The target was the epsilon chain of bacterial ATP synthase: MAQSQQLTLSVVTPESSIVTDVAVESIILPGEEGQLTILPGHINFITPLRPGTFAYKVGGEFQIAFLSGGFAQVFNGNVSVLAETLDMAQDLDLAATELSVAEYKRELEALKVGTAEYSALVEKRDFALAKIRTAQKKIH

The starting design was a 73-residue helical minibinder: MSRKEIWKKAYEKQKEYFEVVEEIAKENPGISKEEVLEAKSRLFNKYIEGVLGNDPNPLDLSREEVEEIFKEL

Predicted starting complex, target first:
């Protein structure tokens, strides 16, 4: 019989272990097909992650971060995230990121659509936009 | 090998090994979807442990070594 179990979170990046086996109330992941919300009792699965908002709730408060990409596993209430980078929302430099987006938009005007250079710059712009959304995100 | 290099190799190898697990499952109709998920989970856990620094990550598994995971289920 499955019992109500504590949901645990571990997040590892190339530079450090951000959290290890921390008890959490809920987790939000930027799944490849959209936002995923993980609650206690969630089914087992493994998924790639897209650049986007990562969050977890501890003590009634969400910790919100930008996750650049990676993989996540949910297995018997244990959530493990292998993240390329993770930046807490409050540490994101919103003003600098907004300036970067403005510069990328200007550079795109000078590039030919359909070229590798154009596509690479679109990816940079979209990545930065995702950071802005994370910095402005409110979770109720 | 630096921690960053270990992480990057684990990330790339995870994609590769998940494909190997699927190929083994196609070749062996008796392997259930639940067993496929368990094998992938064990591979994922090996990479996490390697990145955490608890043991050198066995990043260069042969197909035979991946097949052995199924026998241990």
């Amino acid at each position: 019989m499955a019992q109500s179990q504590q949901l645990t979170l571990s997040v590892v990046t190339p530079e450090s272990s951000i959290v290890t086996d921390v008890a959490v109330e809920s987790i939000i992941l930027p799944g490849e097909e959209g936002q995923l919300t993980i609650l206690p009792g969630h089914i087992n699965f493994i998924t790639p992650l897209r650049p986007g908002t990562f969050a977890y709730k501890v003590g009634g408060e969400f910790q919100i971060a930008f996750l650049s990409g990676g993989f996540a596993q949910v297995f018997n209430g244990n959530v493990s995230v292998l993240a390329e980078t993770l930046d807490m929302a409050q540490d994101l430099d919103l003003a600098a990121t907004e300036l970067s987006v403005a510069e990328y938009k200007r550079e795109l005007e000078a590039l030919k659509v359909g070229t590798a250079e154009y596509s690479a710059l679109v990816e940079k712009r979209d990545f930065a936009l995702a950071k802005i959304r994370t910095a402005q995100k409110k979770i109720h | 090998m630096s921690r960053k290099e270990i992480w990057k190799k684990a990330y790339e190898k995870q994609k590769e090994y998940f494909e190997v697990v699927e190929e083994i499952a196609k070749e062996n109709p008796g392997i259930s979807k639940e067993e496929v998920l368990e094998a992938k989970s064990r591979l994922f856990n090996k990479y996490i442990e390697g990145v955490l620094g608890n043991d050198p990550n066995p990043l260069d598994l042969s197909r035979e070594e991946v097949e052995e995971i199924f026998k241990e289920l």

Two binder helices lay against the target's strands and adjoining loops. On helix 1, R3 met target P14 and E15, and W7 rested on target P14, A83 and E84. Binder Y11, Q14 and K15 gathered around target F71, while F18 reached target I46. On helix 2, L37 covered target N44, F45 and I46, and S41 and N45 hydrogen-bonded to target Q73. Binder F44, I48 and L52 continued across the strands. All structures and outcomes here were computed, and none came from experiment.

## Design 1: F44K

F44K, on binder helix 2, scored below the starting design. The phenylalanine had covered target F71, Q73, S80 and L82, whereas the lysine variant could not be placed with confidence. A charged, flexible side chain probably suited this largely nonpolar patch poorly.

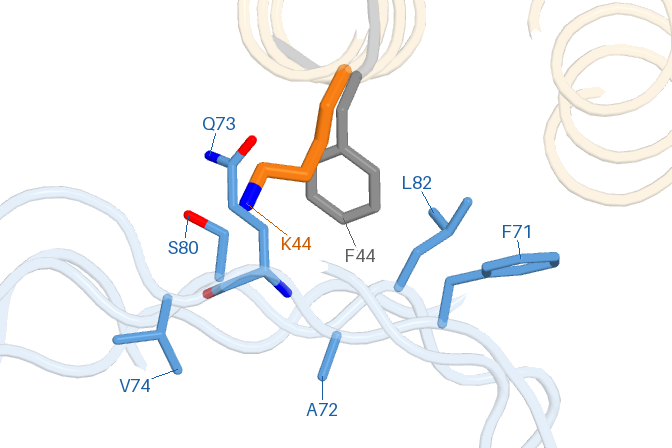
F44K overlaid on the earlier pose near target F71, Q73 and L82, with the old side chain gray, the new one orange and target residues blue. In every panel, a dashed line is a polar contact in that particular model; only those that persist from model to model count as bonds in the text.

## Design 2: F44N

The calculation disfavored F44N. Asparagine carries no charge, yet it too left the pose uncertain. Taken together, the two substitutions suggested that target F71 and L82 needed the broad hydrophobic surface of the ring.

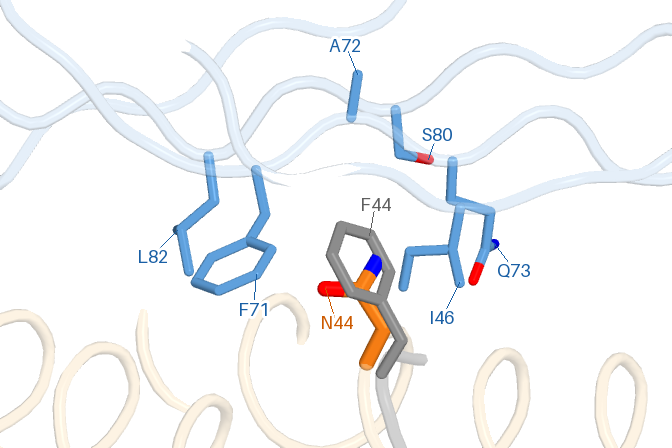
F44N among target I46, F71, Q73 and L82.

## Design 3: R3N, Q14E, V51I

Together, R3N and Q14E on helix 1 and V51I on helix 2 were predicted to be deleterious. Binder R3 had hydrogen-bonded to the backbone of target P14, Q14 had leaned on target F71, and V51 had grazed target V12, T13 and L82. No reliable pose emerged, and the loss could not be assigned to one substitution.

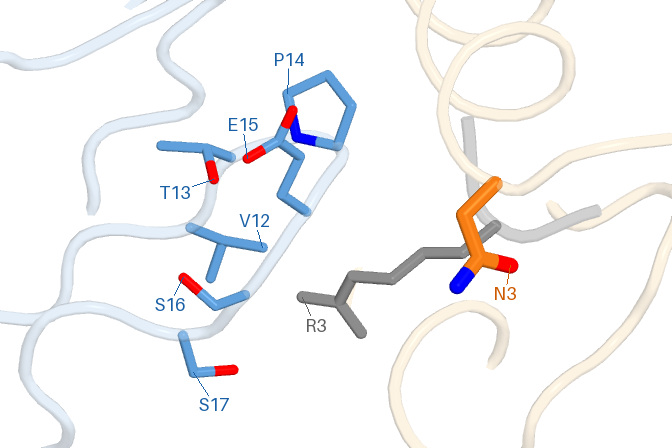
R3N overlaid on the earlier pose beside target P14 and E15.

## Design 4: L37H

L37H, on helix 2, scored below the starting design. Leucine had lain against target N44, F45 and I46, but with histidine the placement became doubtful. A rigid, polar ring was probably a poor substitute for aliphatic packing there.

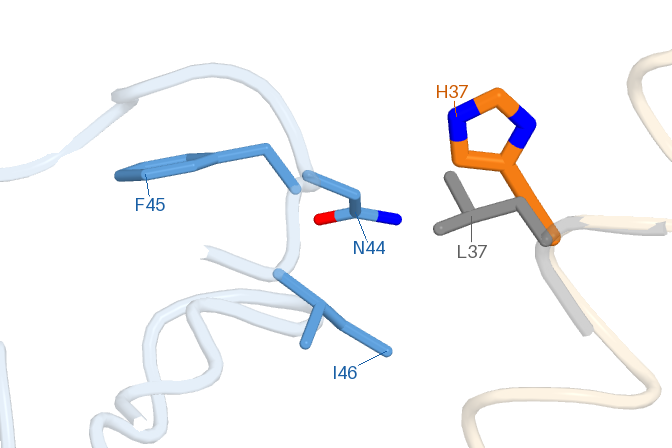
L37H overlaid on the earlier pose by target N44, F45 and I46.

## Design 5: I48D

Further along helix 2, I48D was disfavored by the calculation. Isoleucine had made a hydrophobic contact with target L82, and the aspartate variant had no dependable pose. Burying a carboxylate against leucine would be expected to cost hydration with little in return.

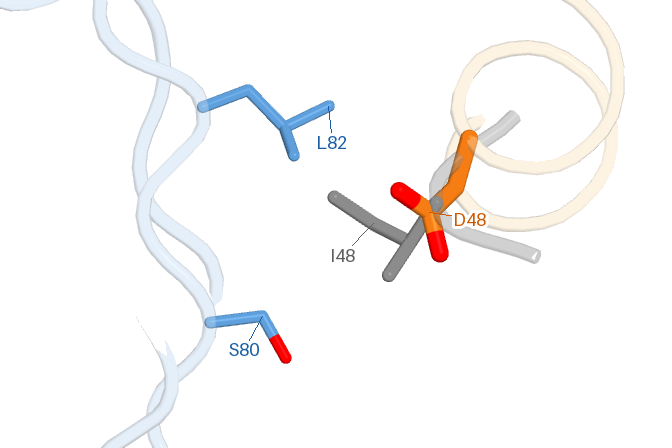
I48D next to target S80 and L82.

## Design 6: K4F

K4F, early in helix 1, was predicted to be deleterious. The lysine had made no consistent target contact, so lost contacts did not explain why the variant's pose was uncertain. Removing a positive charge near acidic target E15 may have mattered.

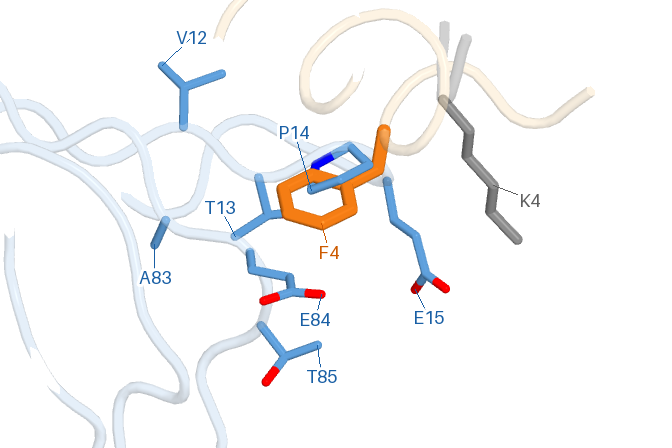
K4F overlaid on the earlier pose near target P14, E15 and E84.

## Design 7: K8F, G50A, E65D

The combination of K8F on helix 1, G50A on helix 2 and E65D on helix 3 scored above the starting design. None of the original residues had held a steady target contact. F8 now rested on target P14, while A50 and D65 still made none. Binder R3 gained a hydrogen bond to target S17, and W7 gained packing and a backbone hydrogen bond with target V12.

Aromatic rings pack well on proline, and alanine generally stabilizes helices relative to glycine, but no substitution was tested alone. All three were carried forward as the working design.

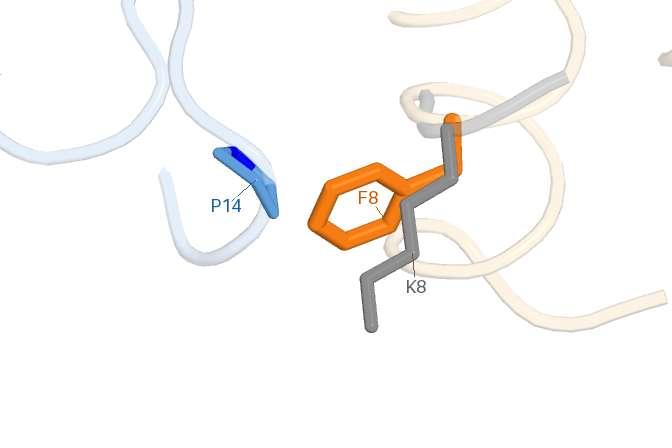
K8F beside target P14.

## Design 8: Y11A

Y11A, on helix 1, scored below the working design. Tyrosine had spanned target G70 and F71, whereas alanine only brushed F71. Since glycine offers no side chain, a large binder residue was probably needed to fill the space above it.

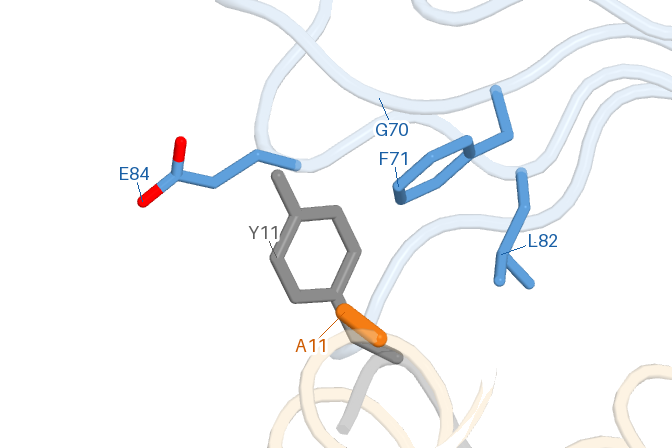
Y11A facing target G70, F71, L82 and E84.

## Design 9: S41D

The calculation strongly disfavored S41D on helix 2. Serine had hydrogen-bonded to target Q73 and sat against target F75, and with aspartate no trustworthy pose remained. The site appeared to suit a small neutral hydroxyl better than a larger, charged group beside an aromatic ring.

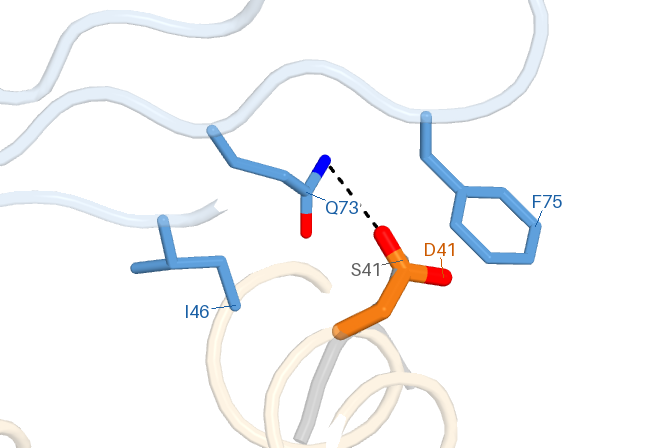
S41D near target I46, Q73 and F75.

## Design 10: K4R

K4R was predicted to be beneficial. In the working design, binder K4 had come to lie on target P14. Arginine kept that contact and added a salt bridge to target E15, although binder W7 lost a hydrogen bond to the backbone of target A83. The longer reach of arginine plausibly put the positive charge to better use, where phenylalanine had removed it. K4R joined the working design.

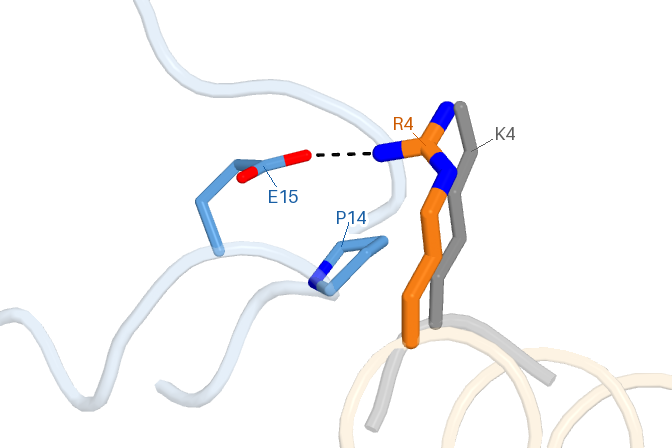
K4R with target P14 and E15.

## Design 11: F18Y

F18Y, on helix 1, scored far below the working design. Phenylalanine had packed against target I46, and tyrosine touched both I46 and F71. The contacts alone did not explain the drop, though the added hydroxyl may have been hard to accommodate in nonpolar surroundings.

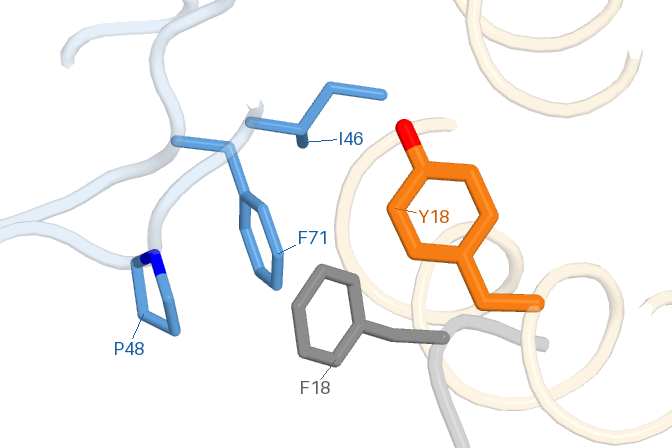
F18Y among target I46, P48 and F71.

## Design 12: K9I, Y11F, F18Y

Three helix 1 substitutions, K9I, Y11F and F18Y, were together predicted to be strongly deleterious. Binder position 9 had no steady contact before or after, F11 preserved the packing on target G70 and F71, and Y18 again reached target I46 and F71. F18Y had caused a large drop alone and could have accounted for this one.

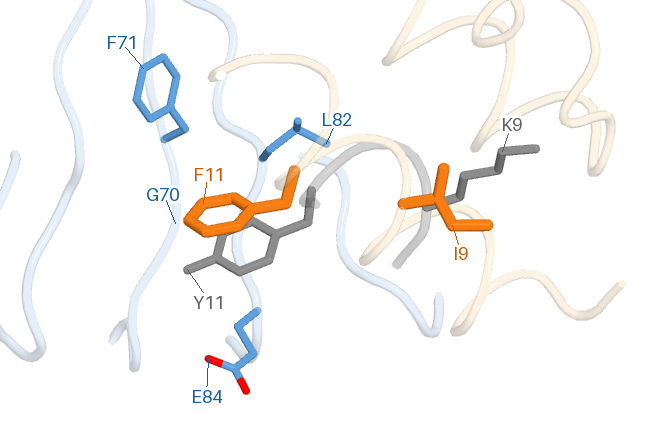
Y11F and K9I, with target G70, F71, L82 and E84.

## Design 13: Y11F

On its own, Y11F was disfavored by the calculation. The ring stayed on target G70 and F71, but its neighbors shifted. Binder W7 lost its packing on target V12 and regained the hydrogen bond to the target A83 backbone, while F8 reached target E84. With both alanine and phenylalanine falling short, the hydroxyl seemed to matter as well as the ring, perhaps because target E84 lay nearby.

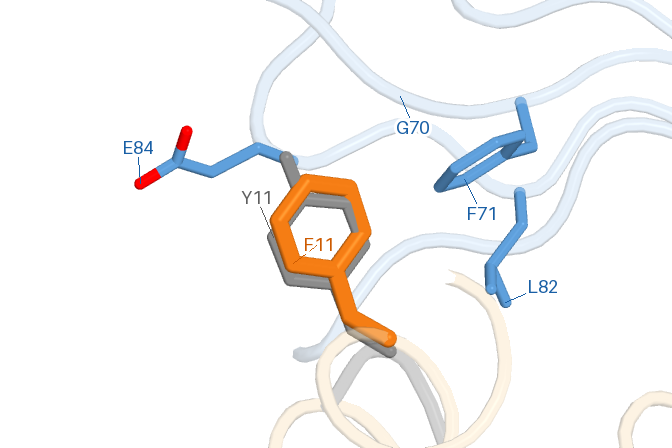
Y11F beside target G70, F71, L82 and E84.

## Design 14: Q14L

Q14L, on helix 1, scored below the working design. Glutamine had rested on target F71, while leucine made only glancing contact with F71 and L82. Binder F8 picked up target E84, but F44 lost target L82 and I48 lost target S80. The branched side chain may have disturbed the seating of helix 2.

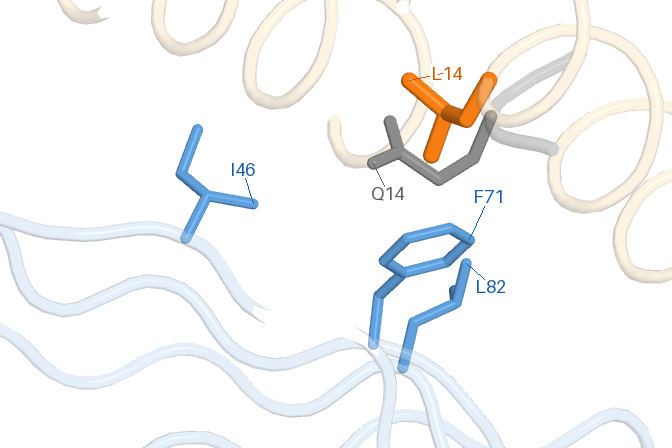
Q14L near target I46, F71 and L82.

## Design 15: A10G

A10G, on helix 1, was predicted to be highly deleterious. Neither residue held a target contact, yet the surrounding interface rearranged. Binder R3 traded its hydrogen bond to target S17 for one to the target P14 backbone. W7 lost its packing and hydrogen bond with target V12 and touched target G70, while F8 met target E84. Glycine probably loosened the helix that positioned these side chains.

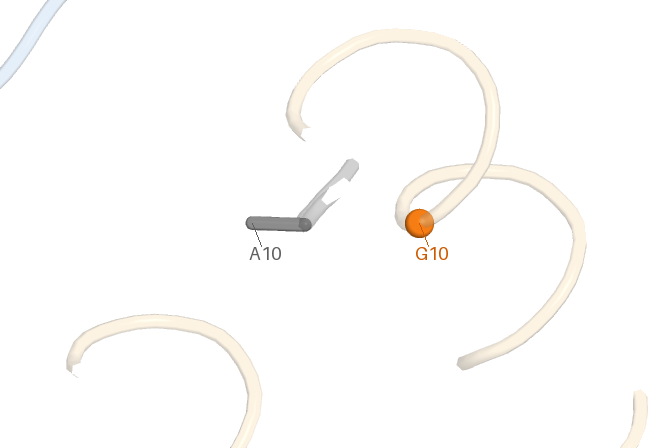
A10G, with no target residue close enough to be drawn.

## Design 16: R3E, Q14E, I48H

R3E and Q14E on helix 1, combined with I48H on helix 2, scored far below the working design. Binder R3 had hydrogen-bonded to target S17 and the backbones of target T13 and S16. Q14 had contacted target F71, and I48 target S80 and L82. The variant could not be reliably placed. Charge reversal near target E15 and polar groups on hydrophobic patches were plausible causes that could not be separated.

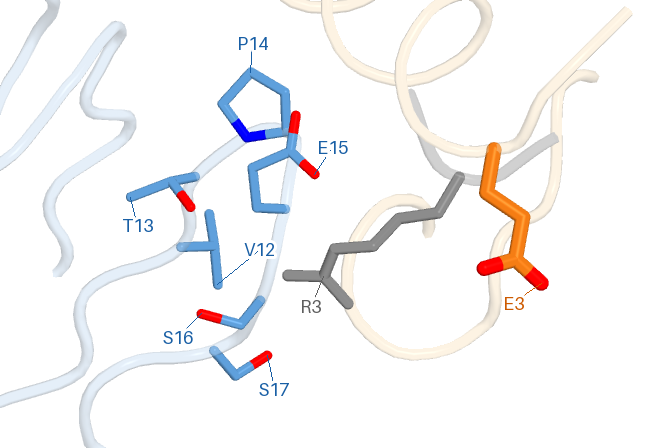
R3E overlaid on the earlier pose near target T13, E15, S16 and S17.

## Design 17: S32T

The calculation favored S32T, in the binder loop before helix 2. Neither serine nor threonine made a steady target contact, so the interface offered no explanation, and any effect was probably on the binder's own structure. The substitution was kept.

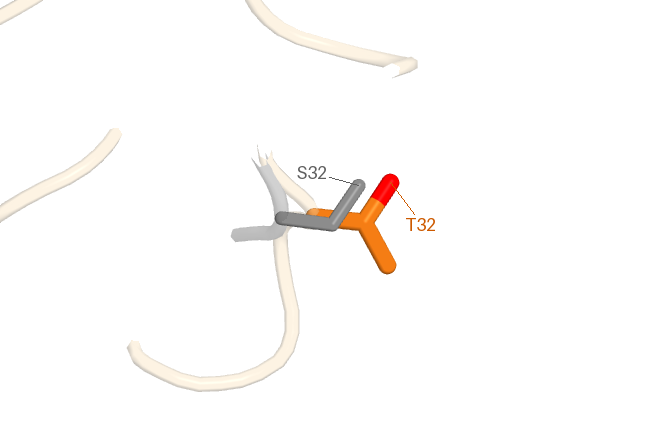
S32T, with no target residue near enough to be shown.

## The resulting design

The best design overall carried K4R, K8F, S32T, G50A and E65D. It scored far above the starting design, and its interface was predicted with confidence.

Its sequence was: MSRREIWFKAYEKQKEYFEVVEEIAKENPGITKEEVLEAKSRLFNKYIEAVLGNDPNPLDLSREDVEEIFKEL

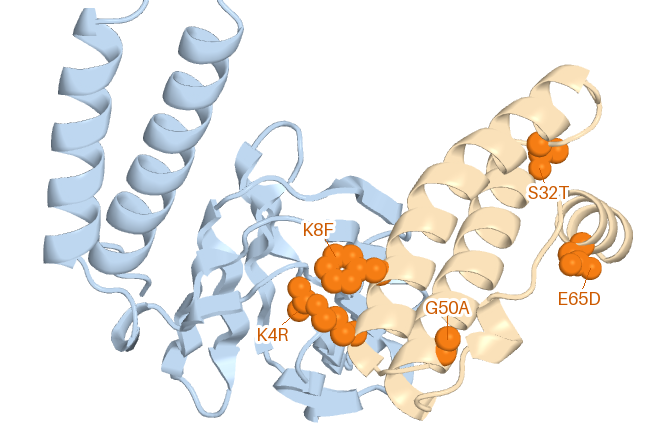
The final complex, with the target pale blue, the binder pale orange and side chains that differ from the start as orange spheres.

## What the target wanted

The predictions favored hydrophobic cover over the target's strands: binder F44 on target F71 and L82, I48 on target S80 and L82, F18 on target I46, and L37 on target N44 and F45. Each polar or charged replacement at these positions was disfavored, even the added hydroxyl of F18Y.

Polar groups were preferred at specific sites. Binder Y11 covered target G70 and F71 and, in the final model, hydrogen-bonded to target E84. Glutamine at binder position 14 outscored leucine, and small, neutral S41 paired with target Q73, as did the untested binder N45.

Around the target loop holding P14 and E15, the best model combined aromatics and arginines. Binder W7, never varied, and F8 packed on P14, while R3 hydrogen-bonded to target T13, S16 and S17 and R4 formed a salt bridge with E15. The predictions argued against removing these positive charges, placing aspartate at binder position 41 or 48, or introducing glycine at position 10 of helix 1, even though that residue made no steady contact with the target.